A nanobody against the edge of a helix-turn-helix domain

A small helical protein presents a binder with a mixed surface, on which greasy side chains, polar groups and exposed backbone lie close together. The binder must cover the first without stranding the others away from water, and it must fit a shape with little give. The target here was a DNA-binding helix-turn-helix protein from Capnocytophaga, possibly just one domain of it, and the binder was a 118-residue nanobody. All structures were computed, and every verdict on binding came from a predicted rating of the interface, not from measurement.

Target sequence: MNNNEILERIKKIRNLRGVKQEYIALQMGMSQSTYSKIENGNQKLTFEVIEKIADVLNIPINHLTQKGIQIIL

Starting nanobody: QVQLQESGGGLVQAGGSLRLSCAASGYTYGLSNYGWYRQAPGKEREFVAAILGSGSTSYADSVKGRFTISRDNAKNTVYLQMNSLKPEDTAVYYCAAVDSGGRLEIYWGQGTQVTVSS

In silico complex, binder last:
């Protein structure tokens, strides 16, 4: 999958669970503005960052990265 | 529940130092990551510093080299040592902690006022 598709899944899952960007940012040790830049595609999305986000959201990483997977929440 | 109590704020002259404390009490199981935030009148709350359960720390650019976050796990307390204070550091300082449980929420303290006079 490309990064834009991964970011859209992250946004969907975060919104469906009612999770604020500030929560994820604190769990990752960064400012909310830095996390927002990542989530909106204004900063590089590395595999390590995807792994951390999946861990914070408590989902398998393949829910973010695998083509054709259905997101069930 | 979780309660966060900030202390150590006050009035200090520019160039001075203060040490803020944040004591966590109540059901603190699972609290591992803490942050300090601040809000000046008429401005949005902004990130100051974070300390993770791993011990890793991070800082806003405006405070790097002047502020140090640390923790004492035996006391469930997080500290913010603020050196070389400037009038621009004047704000209400808030402690925050995140619950690793299923609620996915940030817990906030009530805030402590820091006023830096020129």
């Amino acid at each position: 999958m490309n990064n834009n598709e991964i970011l859209e899944r992250i946004k969907k899952i975060r919104n469906l669970r009612g999770v604020k960007q500030e929560y994820i940012a604190l769990q990752m040790g960064m400012s909310q503005s830095t996390y927002s830049k990542i989530e909106n595609g204004n900063q590089k999305l590395t595999f390590e960052v995807i792994e951390k986000i999946a861990d914070v959201l408590n989902i398998p990483i393949n829910h973010l990265t695998q083509k054709g997977i259905q997101i069930i929440l | 529940q979780v309660q966060l109590q900030e202390s150590g704020g006050g009035l200090v002259q520019a160039g001075g130092s203060l040490r803020l404390s944040c004591a966590a009490s109540g059901y603190t199981y699972g609290l591992s990551n803490y942050g300090w935030y601040r809000q000046a009148p008429g401005k949005e709350r902004e990130f100051v510093a974070a300390i993770l359960g791993s011990g890793s720390t991070s800082y806003a650019d405006s405070v790097k080299g002047r502020f140090t976050i640390s923790r004492d796990n035996a006391k469930n307390t997080v500290y913010l040592q603020m050196n070389s204070l400037k009038p621009e550091d004047t704000a209400v300082y808030y402690c925050a902690a995140v619950d690793s449980g299923g609620r996915l929420e940030i817990y906030w303290g009530q805030g402590t006022q820091v006023t830096v006079s020129s």

Residues are numbered sequentially along each chain, not by an antibody scheme. The site centered on the target's helical stretch from E22 to M28 and the loop from G29 to S31. In the starting model, the nanobody's CDR3 lay against the helix, CDR1 reached Q27, and CDR2 met the beginning of the loop. The framework also took part, with Y37, R45 and W108 gathered around the target's E22, and F47 against its M30 and S31. Each trial made one replacement in the nanobody and was compared with the incumbent, the best design up to that point.

The first trial was G35V in CDR1, where the glycine only grazed the target's L26. This was expected to reduce affinity sharply, and the variant could not be placed reliably on the target. A glycine that makes little contact may still matter for the room it leaves, and a branched valine probably crowded L26 or neighboring nanobody residues.

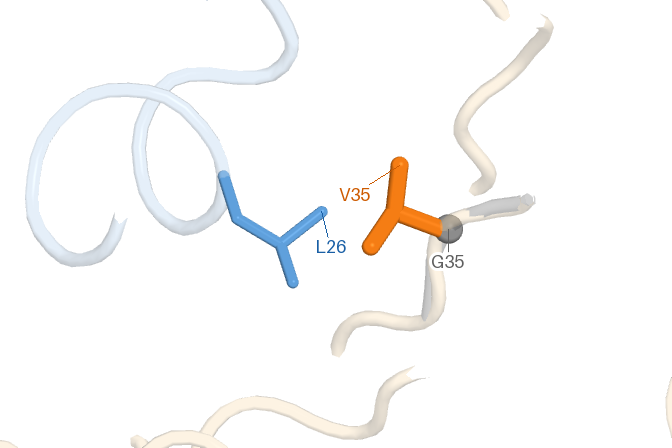
G35V laid onto the earlier design's pose near the target's L26, with the old side chain in gray, the new one in orange and target residues in blue. Dashes in these pictures mark polar contacts in a single prediction; the text goes by what most predictions agree on, which may be fewer bonds.

Trial 2 made I106Y in CDR3, where the isoleucine rested against the target's E22 and Y23. A large drop in affinity was expected, again with no trustworthy model of the complex. Tyrosine is longer and flatter than isoleucine, and its ring may not have fitted so close to the helix.

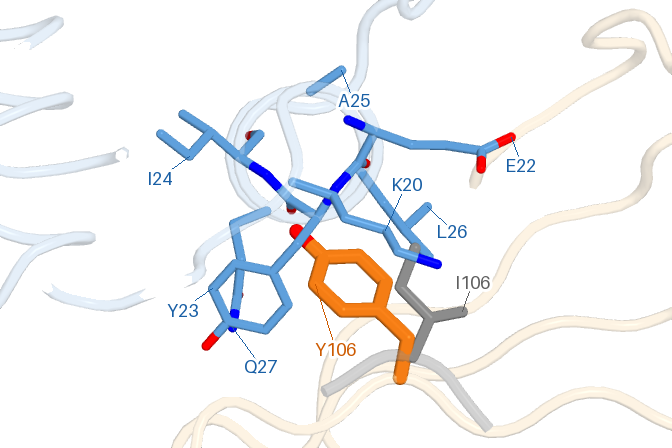
I106Y laid onto the earlier design's pose, with target residues K20 and E22 through Q27.

In trial 3, L52M altered the CDR2 leucine that covered the target's M28 and G29. Although the replacement was conservative, it was expected to reduce affinity greatly, and the binding arrangement became uncertain. No contacts were available to explain this, but one inference is that the spot needed leucine's compact, branched shape as well as its hydrophobicity.

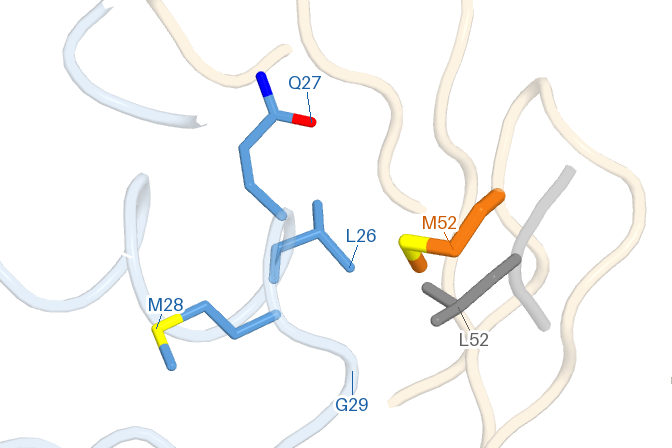
L52M, with the target's L26, Q27, M28 and G29.

Trial 4 tested N33W in CDR1. The asparagine made hydrogen bonds to the target's Q27, including its backbone. Expected affinity fell steeply, and no dependable pose emerged. Tryptophan cannot reproduce the geometry of a small amide, so the replacement probably removed those bonds while forcing a large ring into their place.

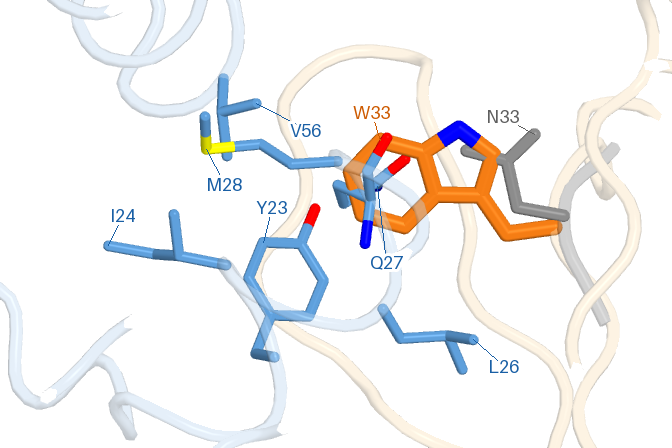
N33W laid onto the earlier design's pose, with Y23, L26, Q27 and M28 among the target residues drawn.

A96L followed in trial 5, at the base of CDR3, where the alanine had only marginal contact with the target's L26. The leucine was expected to reduce affinity severely and left the nanobody's placement in doubt. Together with G35V, this suggested that the small residues facing L26 formed a hollow for it, which extra bulk would obstruct.

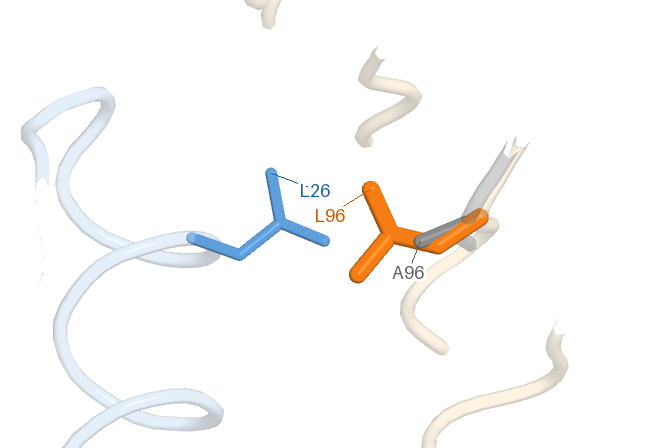
A96L laid onto the earlier design's pose beside the target's L26.

Trial 6 introduced V98P in CDR3, at a valine that sat against the target's Y23, L26 and Q27. This replacement was expected to enhance affinity greatly, and the variant became the incumbent. Proline touched the same residues, but the interface changed around it: the nanobody's Y37 and I106 now reached L26, and its S100 formed a hydrogen bond to Q27. Proline restricts the backbone while offering a compact nonpolar ring, so it may have held CDR3 in a shape that seated the helix more closely.

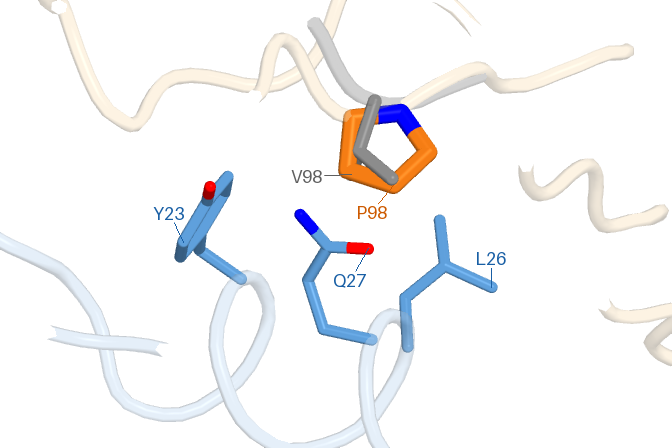
V98P, with the target's Y23, L26 and Q27.

With P98 carried forward, trial 7 made S58G in CDR2, where the serine hydrogen-bonded to the backbone of the target's G29. The change was expected to enhance affinity, and it joined the incumbent. Glycine gave up the bond and merely brushed G29, so the contacts did not explain the gain. Perhaps clearance beside the target's loop was worth more than a hydrogen bond that water could also supply.

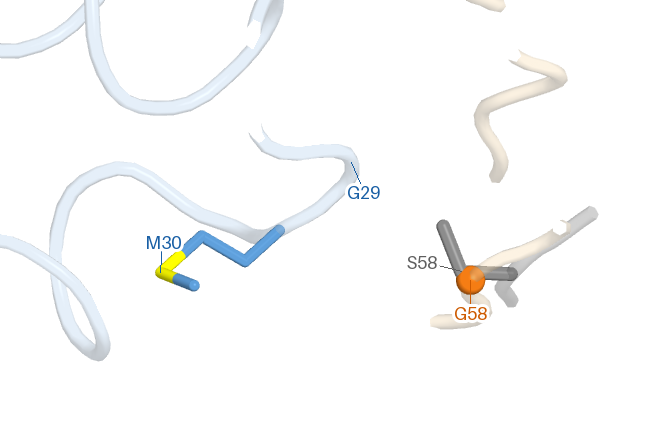
S58G beside the target's G29 and M30.

Trial 8 turned to the CDR3 leucine lying against the target's V19 and Y23, with L104Q. Affinity was expected to stay about the same, and the incumbent stood. Glutamine kept both neighbors and added a hydrogen bond to the backbone of the target's V56. That bond may only have repaid the cost of drawing an amide out of water onto a largely nonpolar patch.

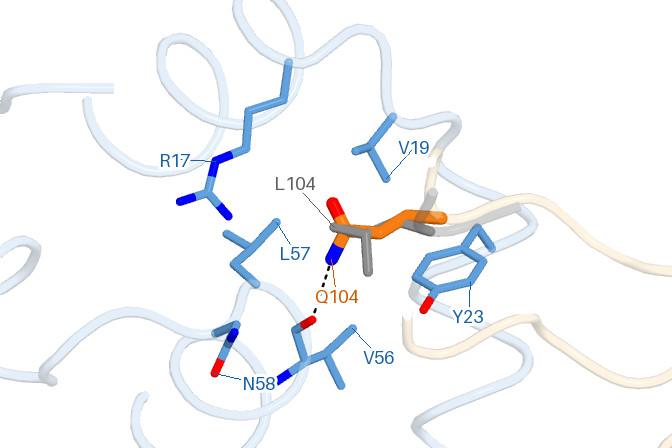
L104Q, with target residues including V19, Y23 and V56.

Trial 9 replaced the same leucine, still in contact with V19 and Y23, by L104F. Phenylalanine was expected to enhance affinity and was kept alongside P98 and G58. Its ring retained the old contacts and extended to the target's R17 and L57. Nearby, the nanobody's D99 gained a hydrogen bond to Y23 and another from its backbone to Q27, while the bond from S100 to Q27 disappeared. The likeliest source of the gain was a broad aromatic face covering more of the hydrophobic patch.

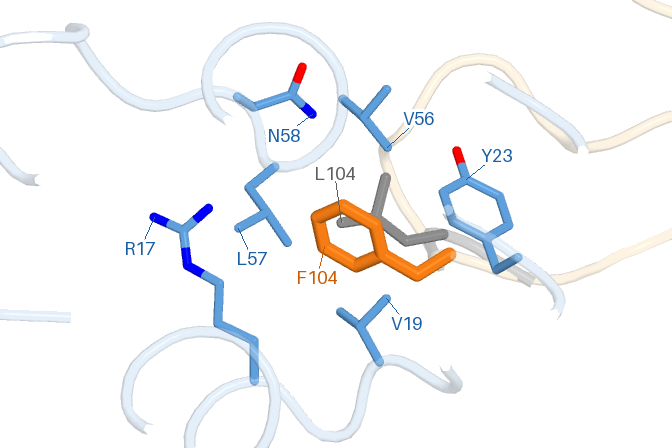
L104F, with target residues including R17, V19, Y23 and L57.

In trial 10, I106F changed an isoleucine that by then touched the target's E22, Y23 and L26. The result was an expected reduction in affinity, so isoleucine stayed. Phenylalanine met the same residues, but the nanobody's Y37 lost its contact with L26, and D99 lost the bonds it had just gained. The ring probably nudged the helix out of its close fit. Tyrosine had fared badly here in an earlier background, so aromatic bulk seemed to be a problem even without a hydroxyl.

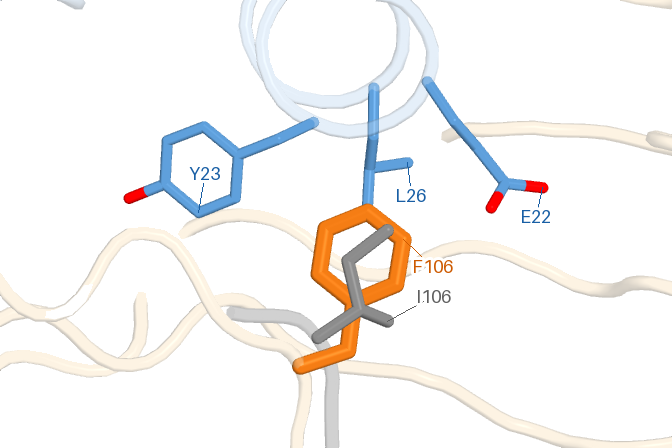
I106F, with the target's E22, Y23 and L26.

Trial 11 was G58R, at the CDR2 glycine that lay just within reach of the target's G29. Arginine was expected to reduce affinity by a wide margin. It pressed against G29 and restored a hydrogen bond to its backbone, while D99 again lost its recently acquired bonds to Y23 and Q27. With glycine ahead of serine and far ahead of arginine, the simplest reading was that size at this position cost more than a hydrogen bond returned.

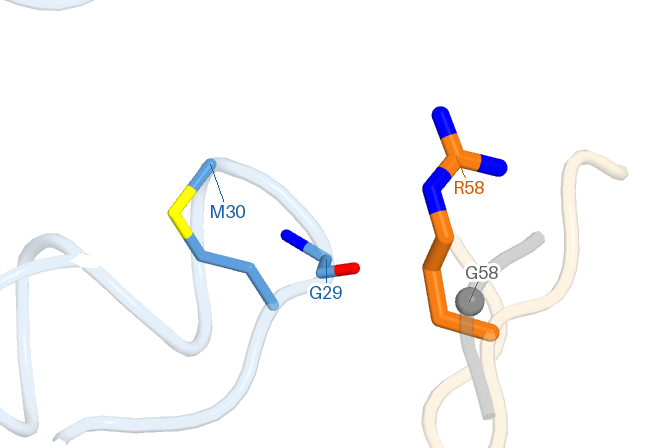
G58R beside the target's G29 and M30.

For trial 12, E105Y replaced a CDR3 glutamate that hardly met the target's Y23. No appreciable change in affinity was expected, and the incumbent was retained. Tyrosine was equally peripheral, which suggested that this side chain pointed mostly away from the target. The same D99 bonds vanished here without evident penalty, so their loss alone was unlikely to account for the outcomes of I106F and G58R.

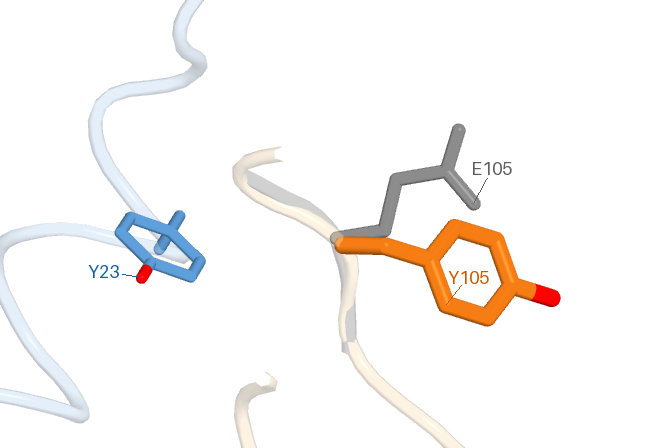
E105Y near the target's Y23.

Trial 13 removed a hydroxyl in CDR1 with Y34F, at a residue only faintly in contact with the target's L26. Expected affinity was essentially unchanged, and the replacement was not adopted. Phenylalanine stayed just as remote, although a hydrogen bond from the nanobody's D99 to the target's Y23 dropped out. The hydroxyl apparently contributed little to the interface.

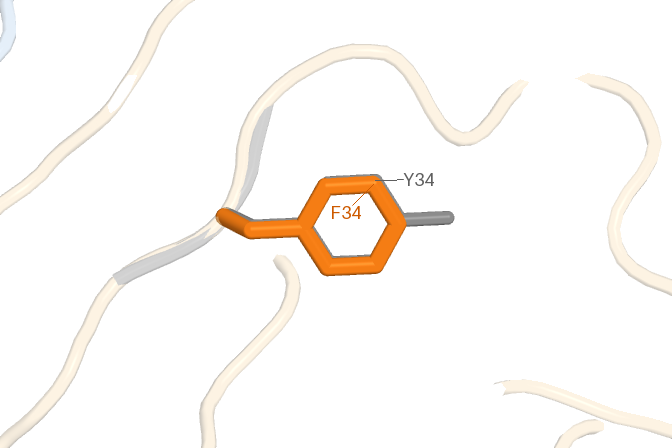
Y34F, with no target residue close enough to be drawn.

In trial 14, S100N lengthened a CDR3 serine that skimmed the target's Y23. The variant was expected to bind about as well as the incumbent, which remained in place. Asparagine made a hydrogen bond to the target's Q27, while the nanobody's D99 gave up its backbone bond to Q27 and a bond to Y23. This looked like an even trade among polar contacts at the rim.

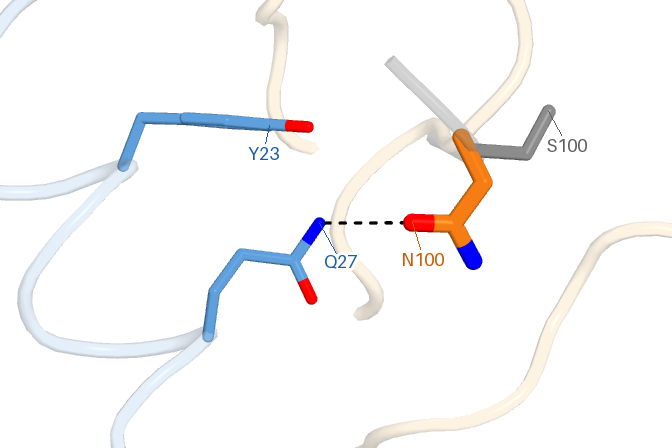
S100N, with the target's Y23 and Q27.

Trial 15 made D99G in CDR3. The aspartate bonded to the target's Y23 through its side chain, and to Y23 and Q27 through its backbone. The replacement was expected to leave affinity much as it was and was not carried forward. Glycine preserved only the backbone bond to Y23. The other bonds therefore seemed dispensable, as might happen when water competes well for the same groups.

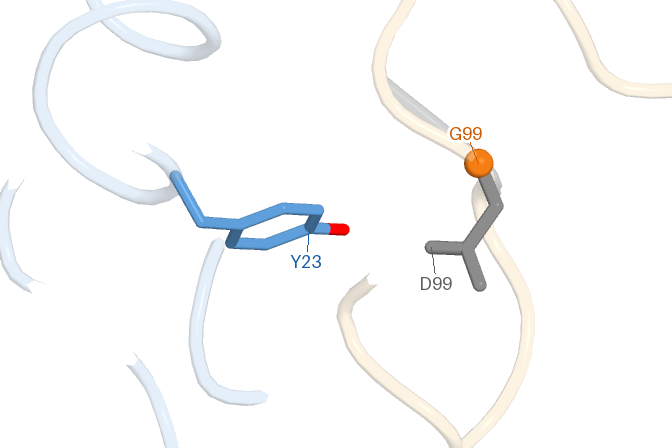
D99G beside the target's Y23.

Trial 16 tested N33D, at the CDR1 asparagine that still hydrogen-bonded to the target's Q27. A major reduction in affinity was expected, and the complex could no longer be modelled with confidence. Aspartate is almost the same size as asparagine, but it is charged and normally cannot donate a hydrogen bond from its side chain. Taken with N33W, this pointed to a need for a small neutral amide facing Q27.

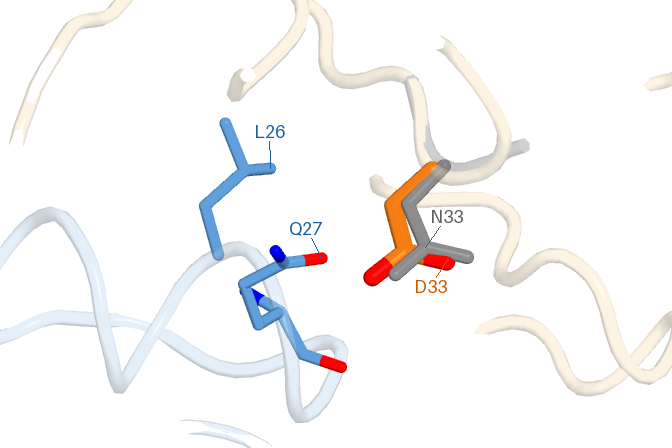
N33D laid onto the earlier design's pose, with the target's L26 and Q27.

F104W, in trial 17, enlarged the CDR3 ring that spanned the target's R17, V19, Y23 and L57. Tryptophan was expected neither to enhance nor to reduce affinity noticeably, and phenylalanine stayed. The new ring kept V19, Y23 and L57 but let go of R17. Both aromatics reached L57, whereas leucine and glutamine had not, suggesting that this reach mattered more than the contact with R17.

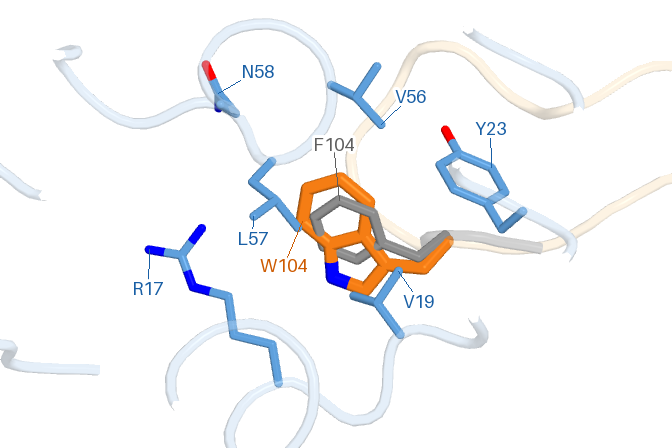
F104W, with target residues including R17, V19, Y23 and L57.

Trial 18 put a charge into CDR2 with L52E, at the leucine covering the target's M28 and G29. It was expected to reduce affinity heavily, and the incumbent held. Glutamate formed a salt bridge with the target's K52 but abandoned the packing against M28 and G29. An exposed ion pair was probably poor compensation for that fit. Since nonpolar methionine had also done badly, the position appeared to depend on leucine's shape as well as its lack of charge.

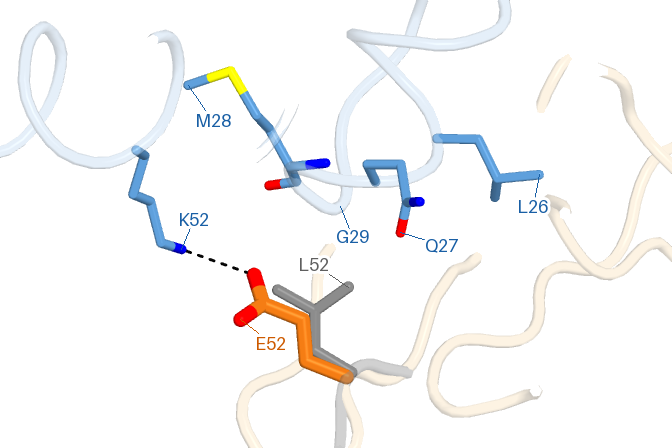
L52E, with target residues including M28, G29 and K52.

The best design overall was the one from trial 9, carrying V98P, S58G and L104F. It was expected to have much higher affinity than the starting nanobody, and its interface was predicted with confidence.

Final nanobody: QVQLQESGGGLVQAGGSLRLSCAASGYTYGLSNYGWYRQAPGKEREFVAAILGSGSTGYADSVKGRFTISRDNAKNTVYLQMNSLKPEDTAVYYCAAPDSGGRFEIYWGQGTQVTVSS

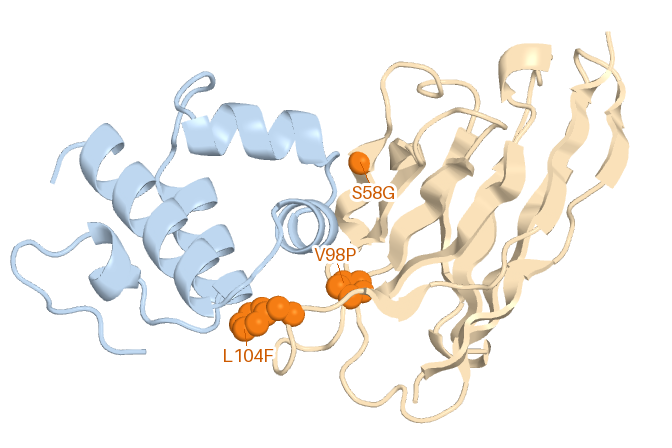
The whole final complex, with the target in pale blue, the nanobody in pale orange and the side chains that differ from the start as orange spheres.

For this target, the predictions favored a close, mostly nonpolar fit around its Y23, L26 and Q27. On the nanobody, that meant proline at 98, isoleucine at 106 rather than an aromatic, and small residues at 35 and 96 to leave room for L26. To one side, they favored phenylalanine or tryptophan at 104, reaching across the target's V19 and Y23 to L57. To the other, they favored leucine at 52 over the target's M28 and G29, with glycine at 58 leaving the loop uncrowded. The polar residue most clearly worth preserving was the nanobody's N33, facing Q27. The framework contacts of Y37, F47 and W108, and the salt bridge from R45 to the target's E22, were part of the final interface but were never tested by replacement. Nanobody positions 34, 99, 100 and 105 tolerated the changes tried, without predicted gain. The models argued against adding bulk next to L26 or G29, putting a negative charge at 33 or 52, and trading a good fit for an extra hydrogen bond or salt bridge.